User: How does a small helical protein grip a site where a greasy patch is ringed by charges of both signs? The target is a globin from Patellogastropoda, the true limpets, and the binder is a 67-residue minibinder.

Target: MACAITGLTAAEKSLVAEAWKNISPKKKDYGVELFMSLFTAHPDALDHFKNFPSKNLDEIKNTADMRAHAAAVMYALDSLVDNLEDPECMVGLIRKIARNHKSRGIGKSRFEQLRGIFGNFLDTSLGGKSNATTKGAWDKFLHFTNNQIETMQA

Starting binder: YIDVINDFYKLAKRRYKEQKKKGNDKDAKKALKLAKALMKLMDDIDEDDIDDDDIRNALKAIALLLF

Predicted complex (target, then binder):
């Protein structure tokens, strides 16, 4: 039976949470990998990060600003995953994310770009524990999140 | 945890300076409040006044406002 708010089934919520258990102990490192994957696929996303010393990913990768942004996104995701069973709370957390990004001009299209590379990120971060059903559950979860962001920024 | 707290602190302080220069007092105050929360978190860790779960919860709350 799927959650009325998120559309995720109990099995899908479990797949999201179990995958996250393998990622969350190394949030900063995996967060940097996530952003490097995003910037590799979508270099214009760098335009939103004016404090990086250059657009050279090798130079950005080890900066304090990159580490801070990487950790911030991963702790924010941690908050959402912790609330898979409390979707009204999760929606409130998404609202905070949406408001913070609206002021910077970051809308659904950038979050969809992140969603689009997330499957490859899971392949890299989870290795052999990555599979189509896990990636599908995460994609569905991020789809819901991004639709909420769009609604809340409208 | 200490590395993340330091990284968040640097980001919050930079945001404070940028927003203050732009005259965005509301956003500058938010950034300063985050920087102060991070300093207090570091103090609590140094004094052994906080466990890992509380540190994680504090970082999650701060991250939602930094992200």

Reply: It has to cover the nonpolar surface while leaving the charges with partners or water. The target's A68, A71, A72, V73, Y75, A76, L93 and I97 form the patch, bordered by basic K28, R67, K96 and R104 and acidic D78 and D82. The binder meets them with helices 1 and 3 and its terminal F67. Every structure and binding effect here is a computed prediction, not a measurement.

User: What does K60Q+L65F do?

Reply: Predicted binding is improved, and this variant becomes the incumbent, the design that edits build on and are compared with. In helix 3, Q60 trades lysine's salt bridge to target D82 for hydrogen bonds to D78 and D82. F65 keeps the backbone hydrogen bond to target N100 and, along with binder L64, now rests against target K96. Either edit could be responsible.

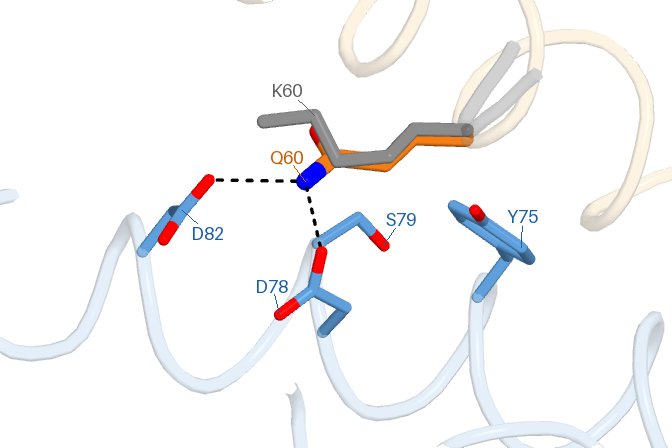
K60Q, with the old side chain gray, the new one orange, and target Y75, D78, S79 and D82 blue. Only one of the repeated predictions is pictured each time, with dashes for its possible hydrogen bonds; the description keeps to bonds found in a majority of the models.

User: And A63I?

Reply: Predicted binding is sharply reduced. A63, in helix 3, sits against target A72 and Y75, and with isoleucine no reliable complex emerges. The branched side chain probably needs more room than the methyl's niche offers.

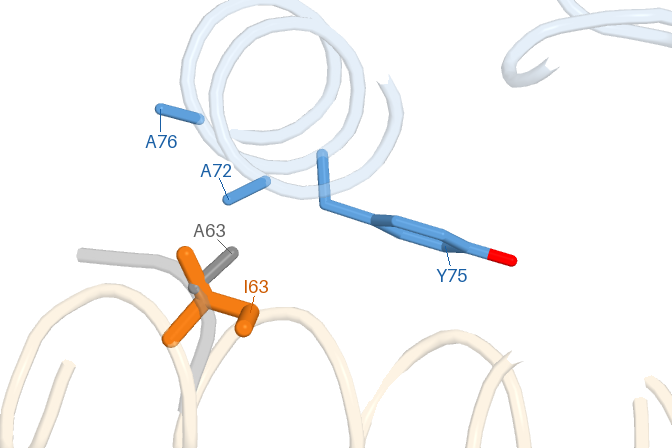
A63I beside target A72, Y75 and A76.

User: What about A63L?

Reply: It too is predicted to bind far worse, so alanine stays. Leucine branches farther from the backbone, yet the binder again finds no dependable placement, suggesting that size is the obstacle.

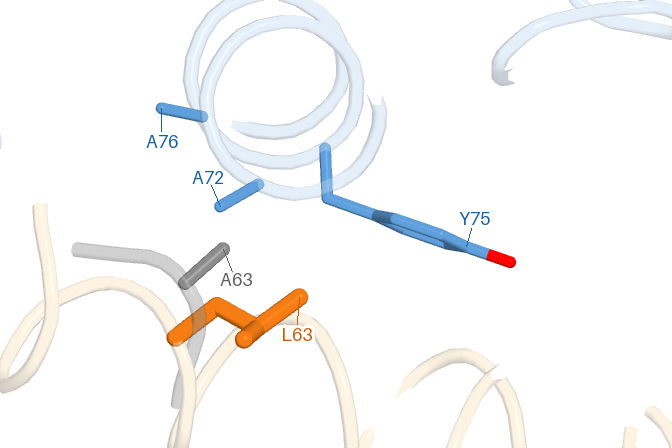
A63L beside target A72, Y75 and A76.

User: How does F67L fare?

Reply: Predicted binding is essentially unchanged, and the incumbent keeps F67. Its ring touches target A72, V73, A76, I97, H101 and F111. Leucine retains only A72 and V73 of these, plus the backbone hydrogen bond to target R104. The contacts don't explain why the loss costs so little.

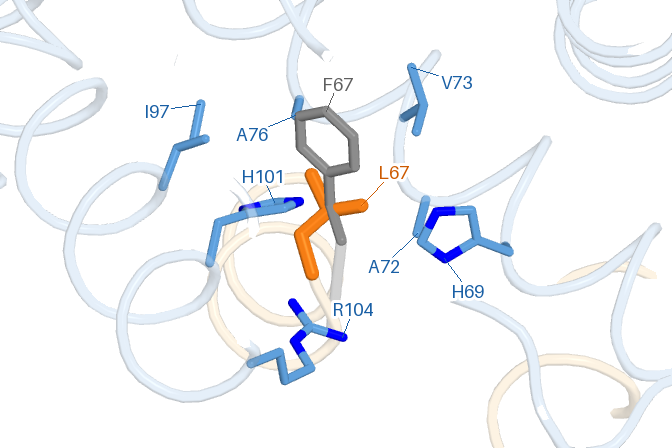
F67L among target A72, V73, A76, I97, H101 and R104.

User: What comes of D3G+D7E+R15T+R56A?

Reply: The predicted effect is negative, and the set is dropped. In helix 1, E7 preserves the salt bridges to target K28 and R67, G3 gives up a marginal contact, and T15 removes a positive charge near target R104. In helix 3, A56 loses arginine's salt bridges to target D78 and D82. That loss, or glycine loosening the helix, may outweigh any relief from repulsion.

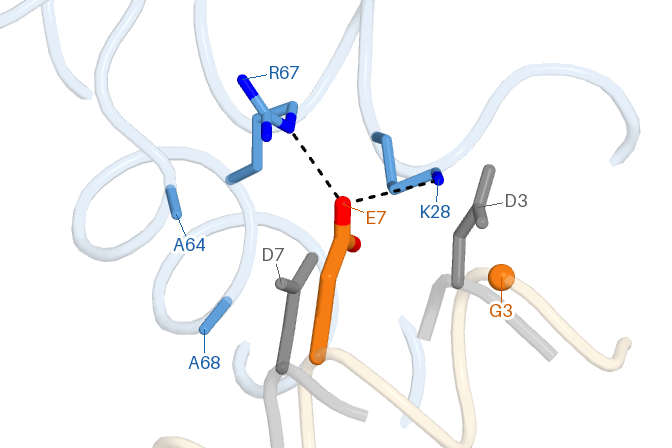
D7E and D3G with target K28, A64, R67 and A68.

User: And Q60Y?

Reply: It underperforms in silico, so Q60 remains. Tyrosine adds packing against target Y75 and D82 and still hydrogen-bonds to D78, but the hydrogen bond to D82 goes. Binder R56 also loses its salt bridges to both aspartates, so the ring may disrupt this polar cluster.

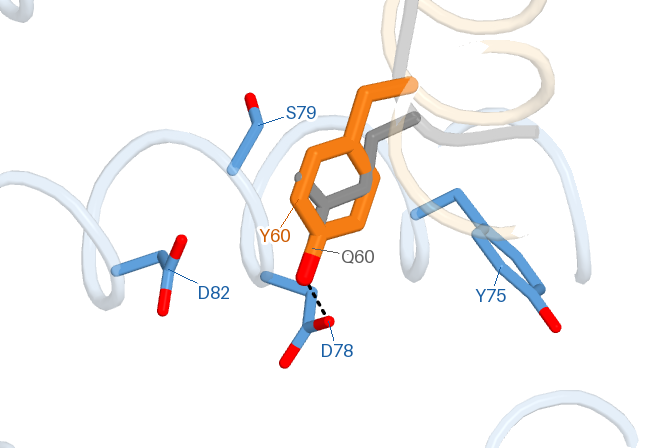
Q60Y near target Y75, D78, S79 and D82.

User: What happens with V4W?

Reply: It is expected to hurt, and valine is kept. V4, early in helix 1, leans on target Y75, whereas tryptophan lies against target K28 and A71. The indole may be too large for valine's place.

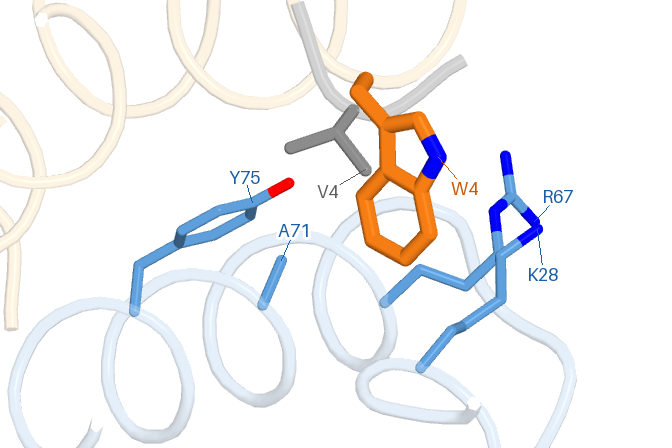
V4W with target K28, R67, A71 and Y75.

User: How about L64F+L66M?

Reply: Predicted binding stays about level, and the incumbent stands. F64 keeps leucine's contacts with target A76, L93, K96 and I97, adding S79 and a backbone hydrogen bond to N100. Its binder neighbour F65 meanwhile lets go of target K96 and N100, so gains and losses may cancel. Position 66 only grazes the target either way.

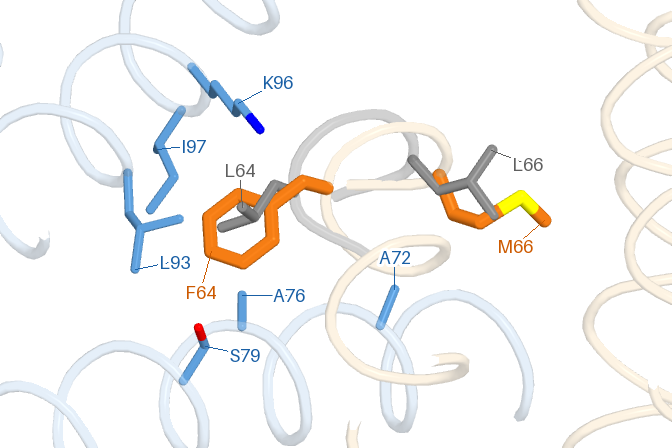
L64F and L66M with target A72, A76, S79, L93, K96 and I97.

User: What does L59V do?

Reply: Predicted binding is reduced, so L59 stays. Both side chains reach target Y75 from helix 3, but binder L64 loses touch with target K96. Valine is shorter and less suited to helices, which might shift how this helix sits.

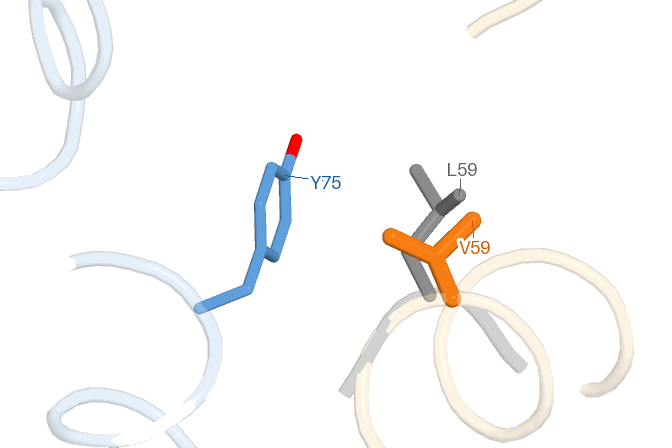
L59V next to target Y75.

User: And D7L+R14E+A63L+F67V?

Reply: The predicted effect is strongly negative, with no trustworthy bound arrangement, and nothing is kept. L7 cannot form aspartate's salt bridges to target K28 and R67, E14 reverses a charge that pairs with target D65, and V67 shrinks the terminal side chain. A63L is very damaging alone, so the others' share is unknown.

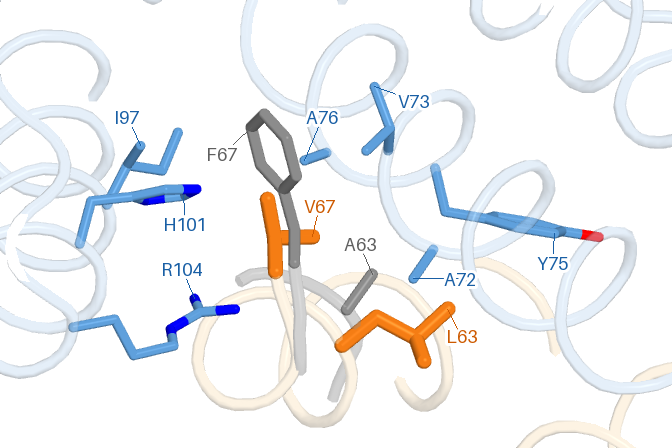
F67V and A63L with target A72, V73, Y75, A76, I97 and H101.

User: What about V4A+R56H+L64M+F65A?

Reply: This variant is predicted to bind far worse and is discarded. The alanines trim side chains that meet target Y75 and K96, histidine is a poor substitute for arginine's charge near target D78 and D82, and methionine brings flexibility beside target L93 and I97. No convincing complex is modelled, and no single edit can be blamed.

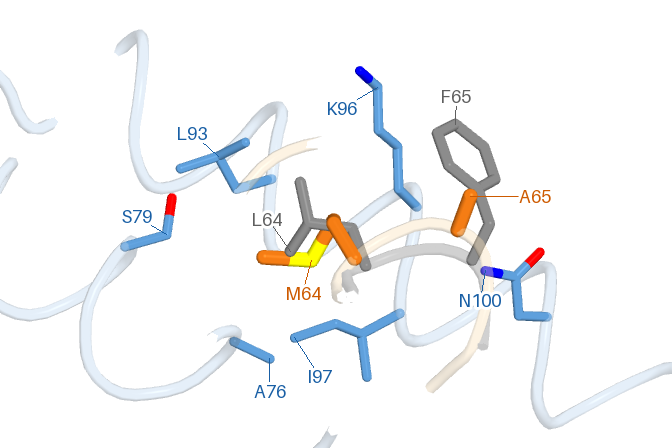
L64M and F65A with target A76, L93, K96, I97 and N100.

User: How does Y1F fare?

Reply: It outperforms the incumbent in silico and takes its place. The binder's first residue only brushes target Y75, with or without the hydroxyl, so the contacts leave the gain unexplained.

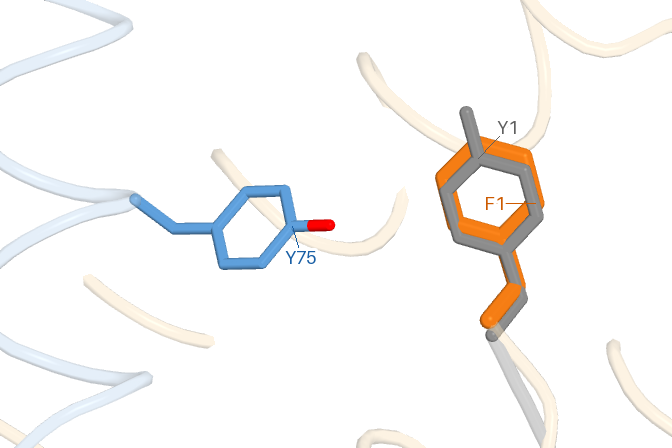
Y1F near target Y75.

User: What comes of F8Y+L59M+A63L+L64V?

Reply: Predicted binding is greatly reduced, the binder's placement is uncertain, and the incumbent holds. Y8 adds a hydroxyl to a ring that faces target A71 and A72, M59 alters a partner of target Y75, and V64 shortens the reach toward target L93 and I97. A63L could account for the result alone.

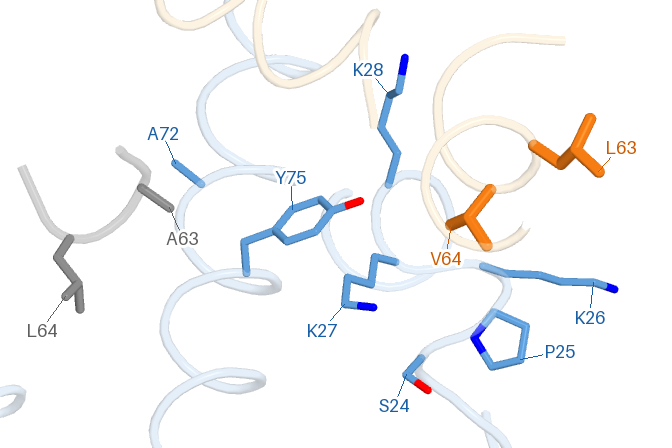
L64V and A63L, laid onto the earlier design's pose, with target K27, K28, A72 and Y75.

User: And V4Y+L66K?

Reply: The pair is expected to hurt badly and is left behind, with no clear docking arrangement. In the incumbent, V4 nestles against target A71 and Y75, and tyrosine may be too bulky, as tryptophan seems to be. K66 also puts a positive charge at a position skirting target R104, so either edit could contribute.

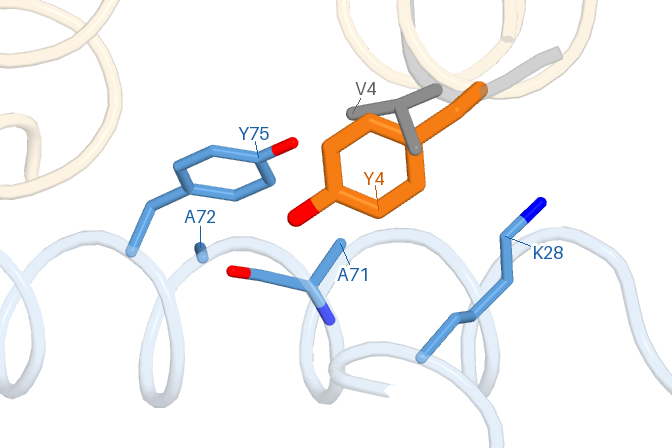
V4Y, laid onto the earlier design's pose, with target K28, A71, A72 and Y75.

User: What does R14L+K22A+K30Q+L64I do?

Reply: The predicted effect is positive, and all four edits enter the incumbent. I64 keeps leucine's packing while adding target S79 and a backbone hydrogen bond to N100. L14 still touches target N51 but gives up the salt bridge to D65, and positions 22 and 30 make no lasting target contact before or after. Elsewhere, binder Q19 and D27 gain hydrogen bonds to target S103, while binder E18 and R56 lose their links to target N51 and D78, respectively. Shedding three positive charges might suit the site's basic residues, but no edit is isolated.

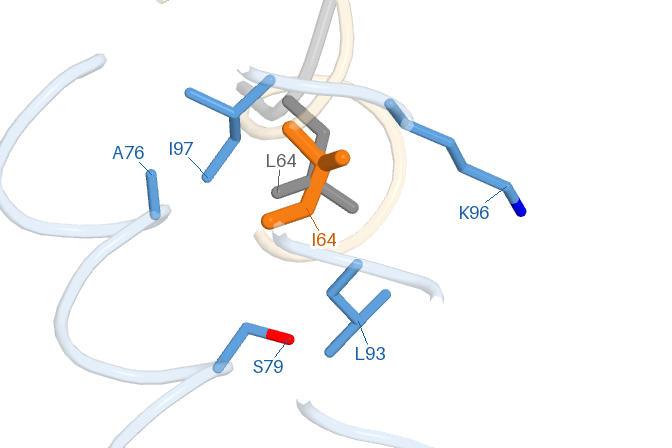
L64I among target A76, S79, L93, K96 and I97.

User: How about K10Y?

Reply: It is predicted to bind worse, so lysine stays. K10, in helix 1, has no stable partner, while tyrosine packs against and hydrogen-bonds to target D65, and binder D3 gains a salt bridge to target K28. However, binder D7, Q19 and F67 lose their respective contacts with target R67, S103 and A72. The new contacts may pull the binder out of a better position.

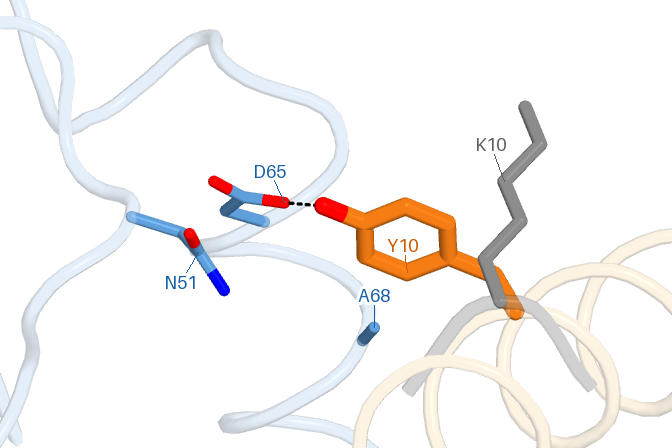
K10Y with target N51, D65 and A68.

User: What happens with F8I+L14V+L59Y+F65Y?

Reply: It underperforms by a wide margin in silico and is set aside. The edits reshape side chains that meet target A71 and A72, N51, Y75 and K96. Beta-branched residues may weaken helix 1, and Y59 may crowd target Y75, but without a credible complex these remain guesses.

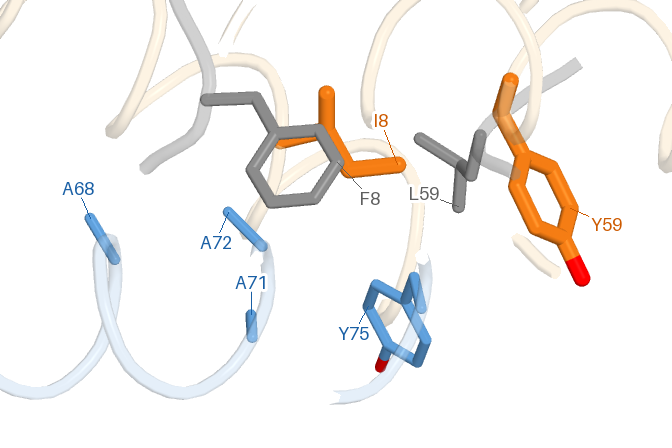
F8I and L59Y with target A68, A71, A72 and Y75.

User: And F1Y+Q60K+I64L+F67W?

Reply: Predicted binding is about the same, so the incumbent is retained. Three edits restore starting residues, with K60 regaining its salt bridge to target D82. W67 occupies much the same pocket as phenylalanine, reaching target L77 while losing A72 and the backbone hydrogen bond to N100. Tryptophan seems to fit, though whether it offsets the reversions is unresolved.

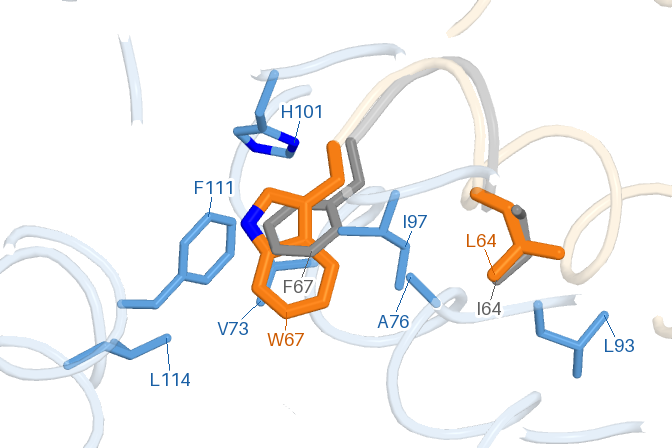
F67W and I64L among target V73, A76, L93, I97, H101 and F111.

User: What about N24Q+Q60K+A63Y+F67V?

Reply: Predicted binding is severely reduced, no well-defined complex appears, and the edits are rejected. Loop residue N24 merely skims target S103, and K60 is tolerated in other designs. The likeliest cause is Y63, which puts a ring where alanine fits against target A72, Y75 and A76, though V67 may also sacrifice packing.

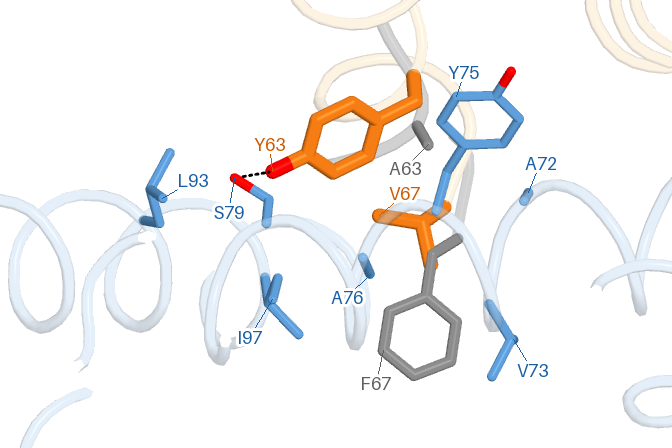
F67V and A63Y with target A72, V73, Y75, A76 and I97.

User: Which design comes out best overall?

Reply: The one carrying Y1F+R14L+K22A+K30Q+K60Q+L64I+L65F, which is predicted to bind far better than the start and has a confidently modelled interface.

Final binder: FIDVINDFYKLAKLRYKEQKKAGNDKDAKQALKLAKALMKLMDDIDEDDIDDDDIRNALQAIAIFLF

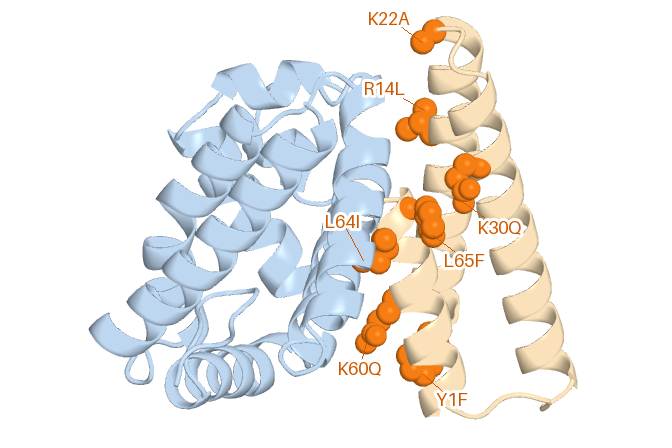
The final complex, with the target pale blue, the binder pale orange, and side chains that differ from the start as orange spheres.

User: So what does this target want from a binder?

Reply: The predictions favor a closely fitted nonpolar face on helix 3. Keep binder position 63 as small as alanine against target A72, Y75 and A76, and prefer leucine to valine at 59. Binder position 64 takes a sizeable hydrophobic side chain toward target L93 and I97, with isoleucine in the best design, and binder F65 covers target K96. The binder's terminal position 67 is more forgiving, accepting phenylalanine, leucine or, in combination, tryptophan.

On helix 1, the favored design has a compact V4, with F8 and L11 over target A68, H69, A71 and A72, and phenylalanine beats tyrosine at the binder's first position. Its rim stays polar: binder D7 pairs with target R67, binder Q60 with target D82, and binder Q19 and D27 with target S103.

Above all, the predictions argue against bulk at binder position 63. They also disfavor large rings at 4 and tyrosine at 10 or 60, where new contacts come at the expense of existing ones.